Client: How does an antibody grip a site where greasy strand residues lie beside loops carrying both acidic and basic side chains? My target is a DUF2141 domain-containing protein from Pseudomonas sp. TTU2014-080ASC.

Target: MGRQSYAGDVLVTVEGIQATATLYGALVNSTSGDWAQPALQVSRNEGETLHFADVPAGEYAIQVFQDLNGNAELDQSRRGVPLEPVGFSGNPSLFNGKPSADKARFEHGSADTQVSIRLRQPKKRN

Starting Fv: VH: QVQLVQSGAEVKKPGSSVKVSCKASGGFYFGDYISWVRQAPGQGLEWMGGILRFFRTPNYAQKFQGRVTITADESTSTAYMELSSLRSEDTAVYYCARLDYIGTKQKEIWGQGTMVTVSS VL: DIQMTQSPSTLSASVGDRVTITCRASRDISYMLAWYQQKPGKAPKLLIYLAGRLESGVPSRFSGSGSGTEFTLTISSLQPDDFATYYCQQQISTTDFTFGGGTKVEIK

This is the structural model for those sequences.
Amino acid sequence: MGRQSYAGDVLVTVEGIQATATLYGALVNSTSGDWAQPALQVSRNEGETLHFADVPAGEYAIQVFQDLNGNAELDQSRRGVPLEPVGFSGNPSLFNGKPSADKARFEHGSADTQVSIRLRQPKKRN
Amino acid sequence: QVQLVQSGAEVKKPGSSVKVSCKASGGFYFGDYISWVRQAPGQGLEWMGGILRFFRTPNYAQKFQGRVTITADESTSTAYMELSSLRSEDTAVYYCARLDYIGTKQKEIWGQGTMVTVSS
Amino acid sequence: DIQMTQSPSTLSASVGDRVTITCRASRDISYMLAWYQQKPGKAPKLLIYLAGRLESGVPSRFSGSGSGTEFTLTISSLQPDDFATYYCQQQISTTDFTFGGGTKVEIK
Repeated sequence: MGRQSYAGDVLVTVEGIQATATLYGALVNSTSGDWAQPALQVSRNEGETLHFADVPAGEYAIQVFQDLNGNAELDQSRRGVPLEPVGFSGNPSLFNGKPSADKARFEHGSADTQVSIRLRQPKKRN
Repeated sequence: QVQLVQSGAEVKKPGSSVKVSCKASGGFYFGDYISWVRQAPGQGLEWMGGILRFFRTPNYAQKFQGRVTITADESTSTAYMELSSLRSEDTAVYYCARLDYIGTKQKEIWGQGTMVTVSS
Repeated sequence: DIQMTQSPSTLSASVGDRVTITCRASRDISYMLAWYQQKPGKAPKLLIYLAGRLESGVPSRFSGSGSGTEFTLTISSLQPDDFATYYCQQQISTTDFTFGGGTKVEIK
């Protein structure tokens, strides 16, 4: 536990769930702004929360989706528009589409961090 | 027990293409990132690119942009790396690697490597 | 593009020695650094991730430290199995996850 015992958890509460389906989340370093990178952690749950354990202090971003068809992938249109419910840490505006990772940035210190993420429902499915 | 098994060694002529496969014996999981790394004889490791299954959007190292294509086939649990317009400098061992992010612990596994020799 | 400079490039040591390998990034990469071990003819093996976290199954004589631009891999008491080449890799840049040039640890 030494110095690493000062790394707290990141606890996500997901709001706006309208269908029963598995939640998936990816925790990434927010510096690059690009989501298509190896995540520090991924998490999944059949309920309304996600848990990322023992996260070092830093700046991060979280992307969440509900996997409505059970294929463990975020279904998207050819233009990259999500076809499943999605949400992002910081609840940034989705007016201009998917935000870059730096727009979803939040700070995490040595203690546990609580993050509330609201799902945006796709117009075509729910 | 999960293993990454790569396709066999290949000998190619300059200007051609090679496609190396990487099959996950236990299947792919949500959050898996498949990375491709090469190593020329006597040289260090060089990252080429990777693909996050989650988004199906690959990243490529700038050096290989335009020559490399990385894909994944969920139905066969196989990732592919295709390198086109081959040159003698592309002679190397090509590795795939996978991180399993399901759960809370990072676990990385590597394929055995595929020797690709480019000669006239 | 982030340059990773390892030093030394070659290191001679005896069993029991404390070995220290340094990796320097051309810009701040926070703690987003991994250390790999590679033996001839074999794939690389992850030792340390997130600068200081030990991968499962890796002996506790291996440790990592540092953040920002300076990182260190330490082997507290070198064992015969530890003669290998070691690479650092930055994992912060999505356009290039650059490796260091490597450090070969040889028997003295």

Consultant: It has to match shape and polarity together. Every structure and binding outcome here is a computed prediction, not a measurement. Numbering is sequential along each chain; H: and L: mark the binder's heavy and light chains, and unprefixed residues are the target's.

Client: What does H:Tyr33 to Lys do in CDR-H1?

Consultant: It ranks far lower than the start, which remains our reference, the best design so far. The tyrosine rests against Gln37 and Pro38, and a flexible, charged chain probably replaces that flat ring poorly. The mutant has no reliable pose to inspect.

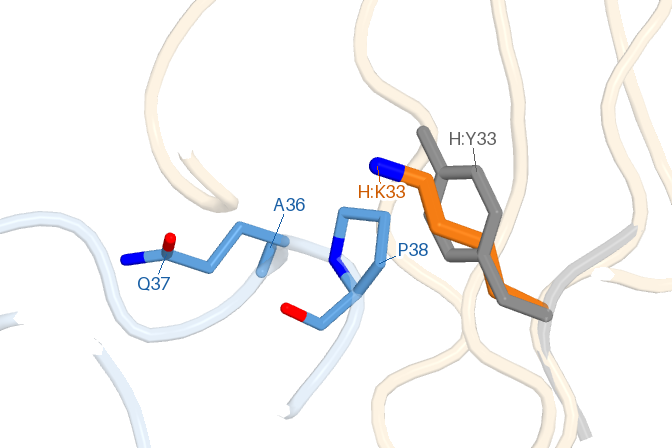
H:Tyr33 to Lys is overlaid on the earlier pose near Ala36, Gln37 and Pro38, with the old side chain gray, the new orange and target residues blue. These views use one predicted model apiece and draw its polar contacts as dashes; a bond that most other predictions lack is treated as absent in the text.

Client: And H:Gln106 to Trp, in CDR-H3?

Consultant: The calculation strongly favors it, making it the reference. Glutamine has no lasting contact, whereas tryptophan lies against Leu40 and hydrogen-bonds to its backbone. Combining burial with a polar anchor plausibly explains the gain. H:Thr104 also reaches Gln41, though L:Met32 loses Leu40.

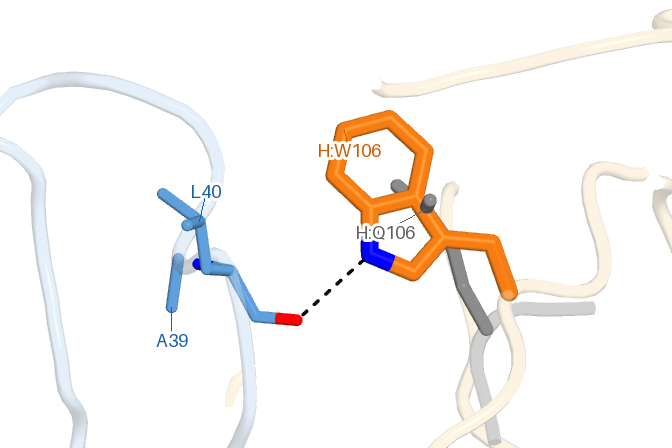
H:Gln106 to Trp is shown with Ala39 and Leu40.

Client: What about H:Thr104 to Leu in that loop?

Consultant: It is heavily disfavored and dropped. Threonine fits against Gln41 and Ala53. Leucine may be too long for that space, but this is uncertain because the mutant cannot be placed reliably.

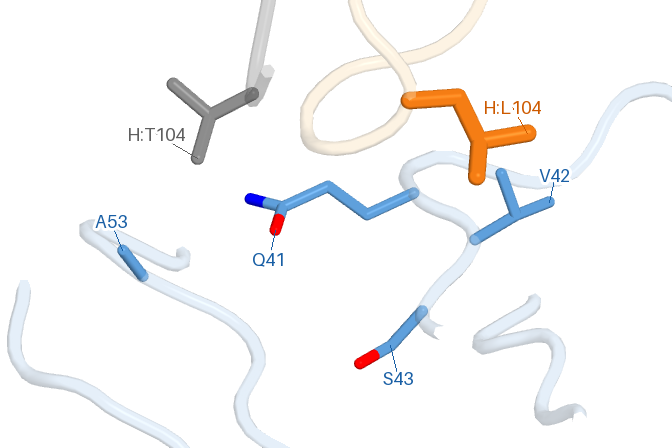
H:Thr104 to Leu is overlaid on the earlier pose near Gln41, Val42, Ser43 and Ala53.

Client: How does H:Thr57 to Asp fare in CDR-H2?

Consultant: This step ranks higher and becomes the reference. Aspartate keeps the Ala36 contact and adds a salt bridge to Lys98, the likely benefit. Nearby, H:Phe54 trades packing against Leu74 for a hydrogen bond between their backbones.

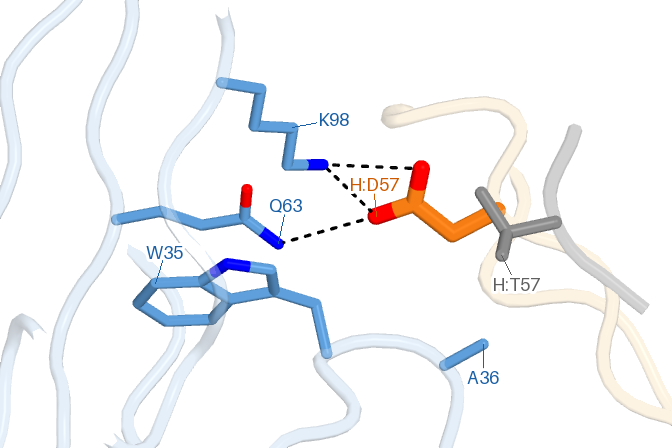
H:Thr57 to Asp appears with Trp35, Ala36, Gln63 and Lys98.

Client: Suppose H:Phe54 to Met and H:Pro58 to Phe in CDR-H2 accompany L:Tyr31 to Phe in CDR-L1?

Consultant: The trio is favored and joins the reference. H:Met54 keeps Val42 and Phe65 while exchanging Ala26 for Tyr24, perhaps because a flexible chain follows this hydrophobic surface well. H:Phe58, like the proline, only grazes Ala36. L:Phe31 retains Leu40 and Pro56 but loses the hydrogen bond to Tyr60. No single mutation can take the credit.

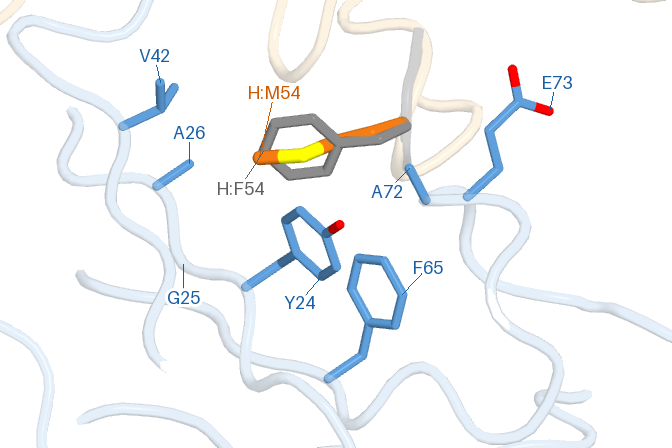
H:Phe54 to Met is shown among residues including Tyr24, Ala26, Val42 and Phe65.

Client: What happens with H:Leu52 to Pro in CDR-H2?

Consultant: It ranks lower, so leucine stays. Leucine only brushes Ala26, Trp35, Gln37 and Gln63. Proline settles against Ala36, but H:Arg56 loses Gln76, suggesting that the rigid ring disturbs the loop.

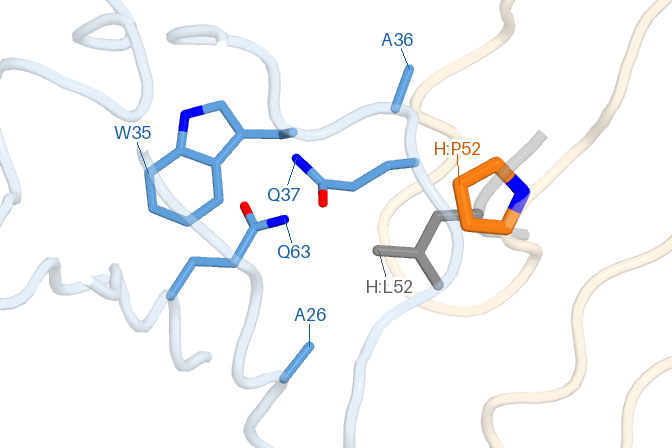
H:Leu52 to Pro appears with Ala26, Trp35, Ala36, Gln37 and Gln63.

Client: And H:Asn59 to Gly, further along that loop?

Consultant: The ranking hardly moves, and the reference stands. Asparagine now only skims Asp34 and Ala36, so there seems little to lose. Glycine remains marginally near Ala36, while H:Met54 slips off Val42.

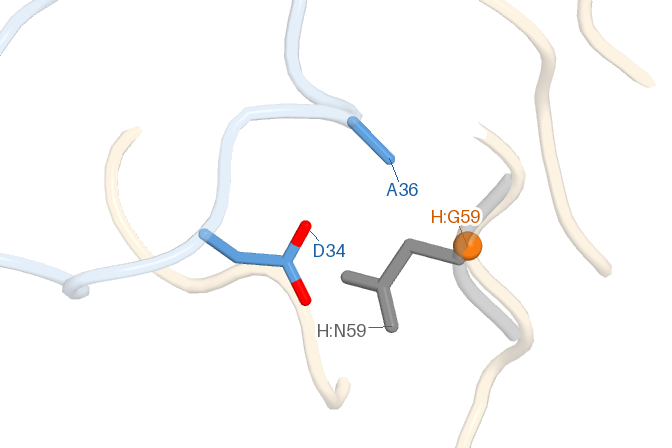
H:Asn59 to Gly is shown beside Asp34 and Ala36.

Client: What about H:Asn59 to Ile?

Consultant: It ranks about level and is not kept. Isoleucine makes firmer contact with Asp34 and Ala36, and H:Tyr33 gains a hydrogen bond to the Ala36 backbone. The contacts don't explain why this brings no gain.

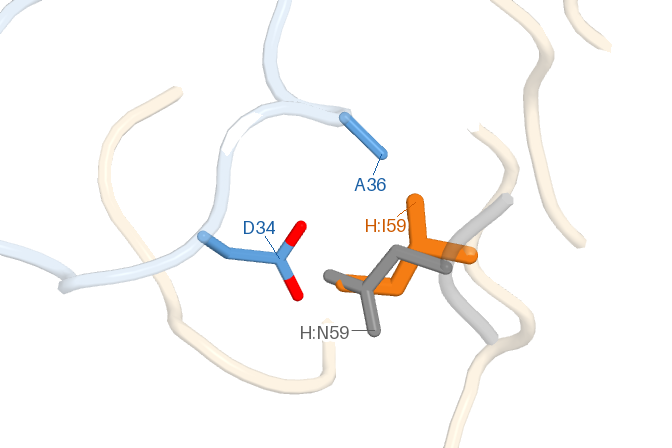
H:Asn59 to Ile is drawn beside Asp34 and Ala36.

Client: How about H:Phe30 to Lys in CDR-H1, with H:Arg53 to Leu and H:Met54 to Leu in CDR-H2?

Consultant: The calculation disfavors the set, and none carries forward. H:Lys30 leaves the ring's patch of Tyr24, Val42 and Arg44 for Ala72 and the Asn71 backbone. H:Leu53 forfeits the Glu73 salt bridge, and H:Leu54 keeps Tyr24 and Phe65 but loses Val42. Lost packing and lost charge pairing could both contribute.

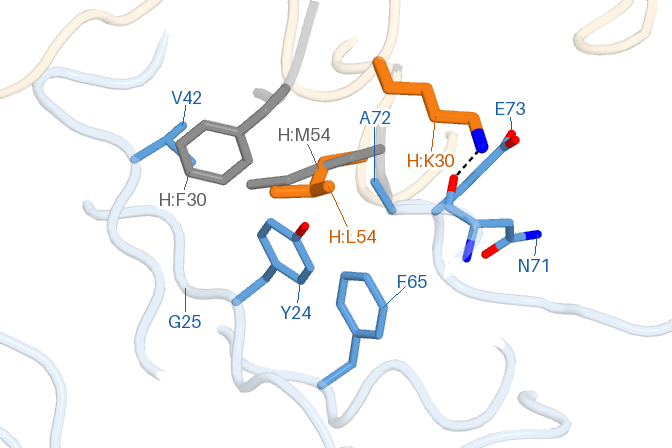
H:Met54 to Leu and H:Phe30 to Lys appear with Tyr24, Val42, Phe65, Asn71 and Ala72.

Client: What does H:Thr104 to Val do in CDR-H3?

Consultant: It roughly ties, and threonine stays. Valine has nearly the same shape and also meets Gln41 and Ala53. Given the leucine result, compact shape seems to matter more than the hydroxyl.

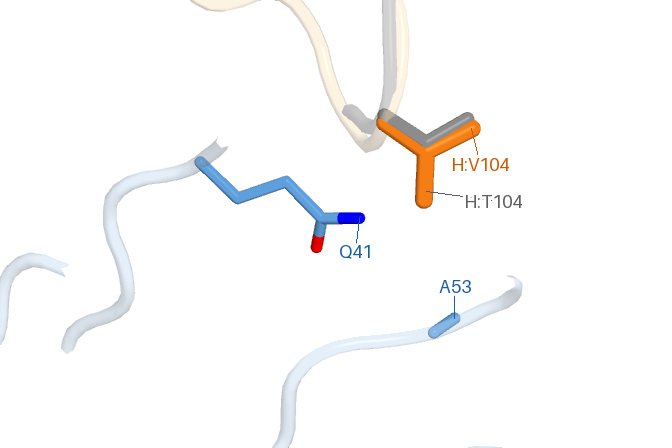
H:Thr104 to Val is shown with Gln41 and Ala53.

Client: And H:Leu99 to Val and H:Tyr101 to Asp in CDR-H3, plus L:Arg53 to Glu in CDR-L2?

Consultant: That step ranks lower and is discarded. H:Val99 sits more snugly on Pro38. However, H:Tyr101 spans Ala39 through Val42 and hydrogen-bonds to the Ala39 backbone, while aspartate keeps only Gln41. L:Glu53 loses arginine's contact with Pro56 and its hydrogen bond to the Asp54 backbone, and H:Thr104 also disengages. These losses probably outweigh the gain, though their shares cannot be separated.

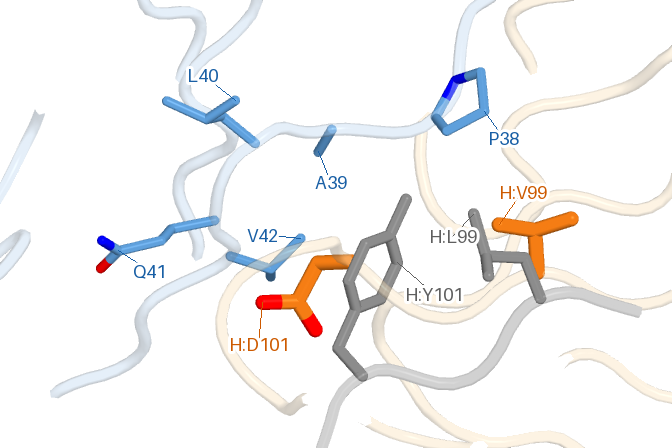
H:Tyr101 to Asp and H:Leu99 to Val appear along Pro38 through Val42, with the old binder overlaid on the new pose.

Client: How does L:Leu50 to Ile fare in CDR-L2?

Consultant: The calculation has no clear preference, so leucine remains. Both isomers lean on Leu40, which apparently accepts either branching pattern.

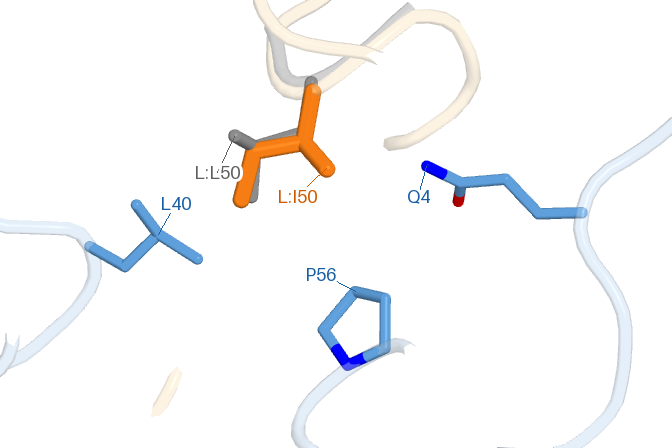
L:Leu50 to Ile is shown with Gln4, Leu40 and Pro56.

Client: What about H:Arg53 to Tyr in CDR-H2?

Consultant: It is disfavored, and arginine stays. Tyrosine scarcely reaches Glu73 and cannot replace the salt bridge, while H:Arg56 loses its packing against Gln76. The step containing H:Leu53 shows both losses too, consistent with a preference for positive charge here.

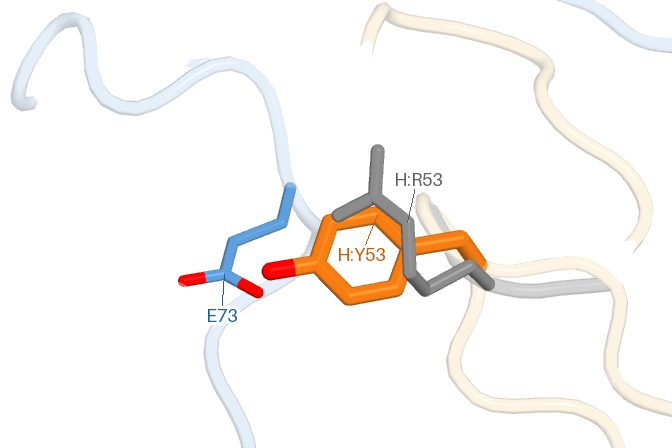
H:Arg53 to Tyr appears beside Glu73.

Client: And L:Ile92 to Phe, in CDR-L3?

Consultant: The rank is essentially unchanged, and the reference holds. Either side chain meets Thr31, and the larger ring finds no new partner.

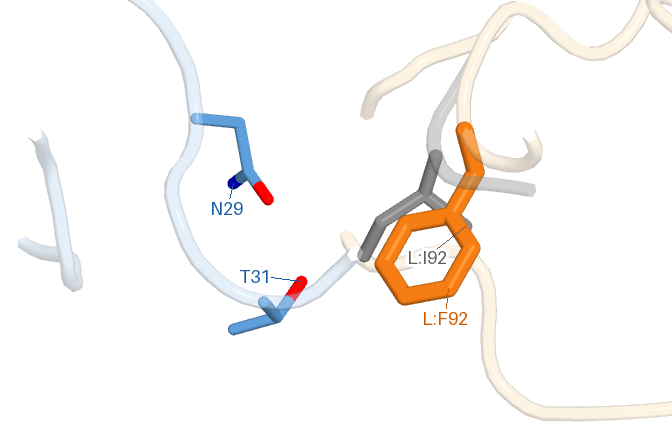
L:Ile92 to Phe is drawn with Asn29 and Thr31.

Client: Which design ranks highest overall?

Consultant: The one carrying H:Gln106 to Trp, H:Thr57 to Asp, H:Phe54 to Met, H:Pro58 to Phe and L:Tyr31 to Phe. It ranks far higher than the start, with a confidently predicted interface.

Its sequence: VH: QVQLVQSGAEVKKPGSSVKVSCKASGGFYFGDYISWVRQAPGQGLEWMGGILRMFRDFNYAQKFQGRVTITADESTSTAYMELSSLRSEDTAVYYCARLDYIGTKWKEIWGQGTMVTVSS VL: DIQMTQSPSTLSASVGDRVTITCRASRDISFMLAWYQQKPGKAPKLLIYLAGRLESGVPSRFSGSGSGTEFTLTISSLQPDDFATYYCQQQISTTDFTFGGGTKVEIK

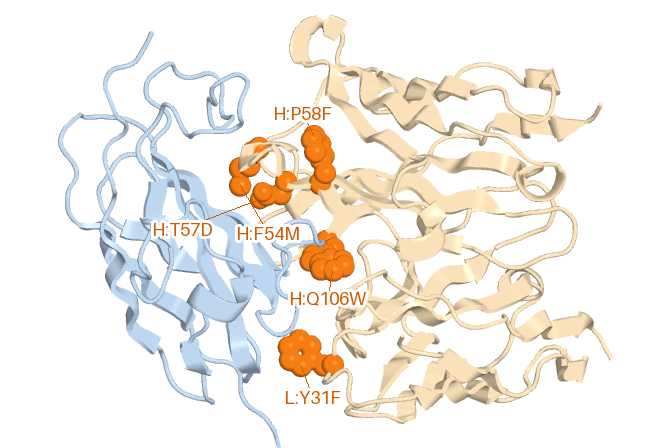
The whole complex shows the target in pale blue and the binder in pale orange, with side chains that differ from the start as orange spheres.

Client: So what does this target want from a binder?

Consultant: The predictions favor aromatics along Gln37 through Val42: H:Tyr33, H:Trp106 and probably H:Tyr101, the latter two also hydrogen-bonding to target backbone. Hydrophobic H:Phe30, H:Met54 and H:Phe55 cover the patch around Tyr24, Val42 and Phe65, though their individual contributions are untested. Charges should complement the loops, with H:Asp57 facing Lys98 and H:Arg53 and H:Arg56 facing Glu73.

They also favor compact threonine or valine at H:104, while H:59, L:50 and L:92 tolerate the substitutions tried. They argue against lysine at H:33, leucine at H:104, proline at H:52 and losing the charge at H:53, and less certainly against acids at H:101 and L:53.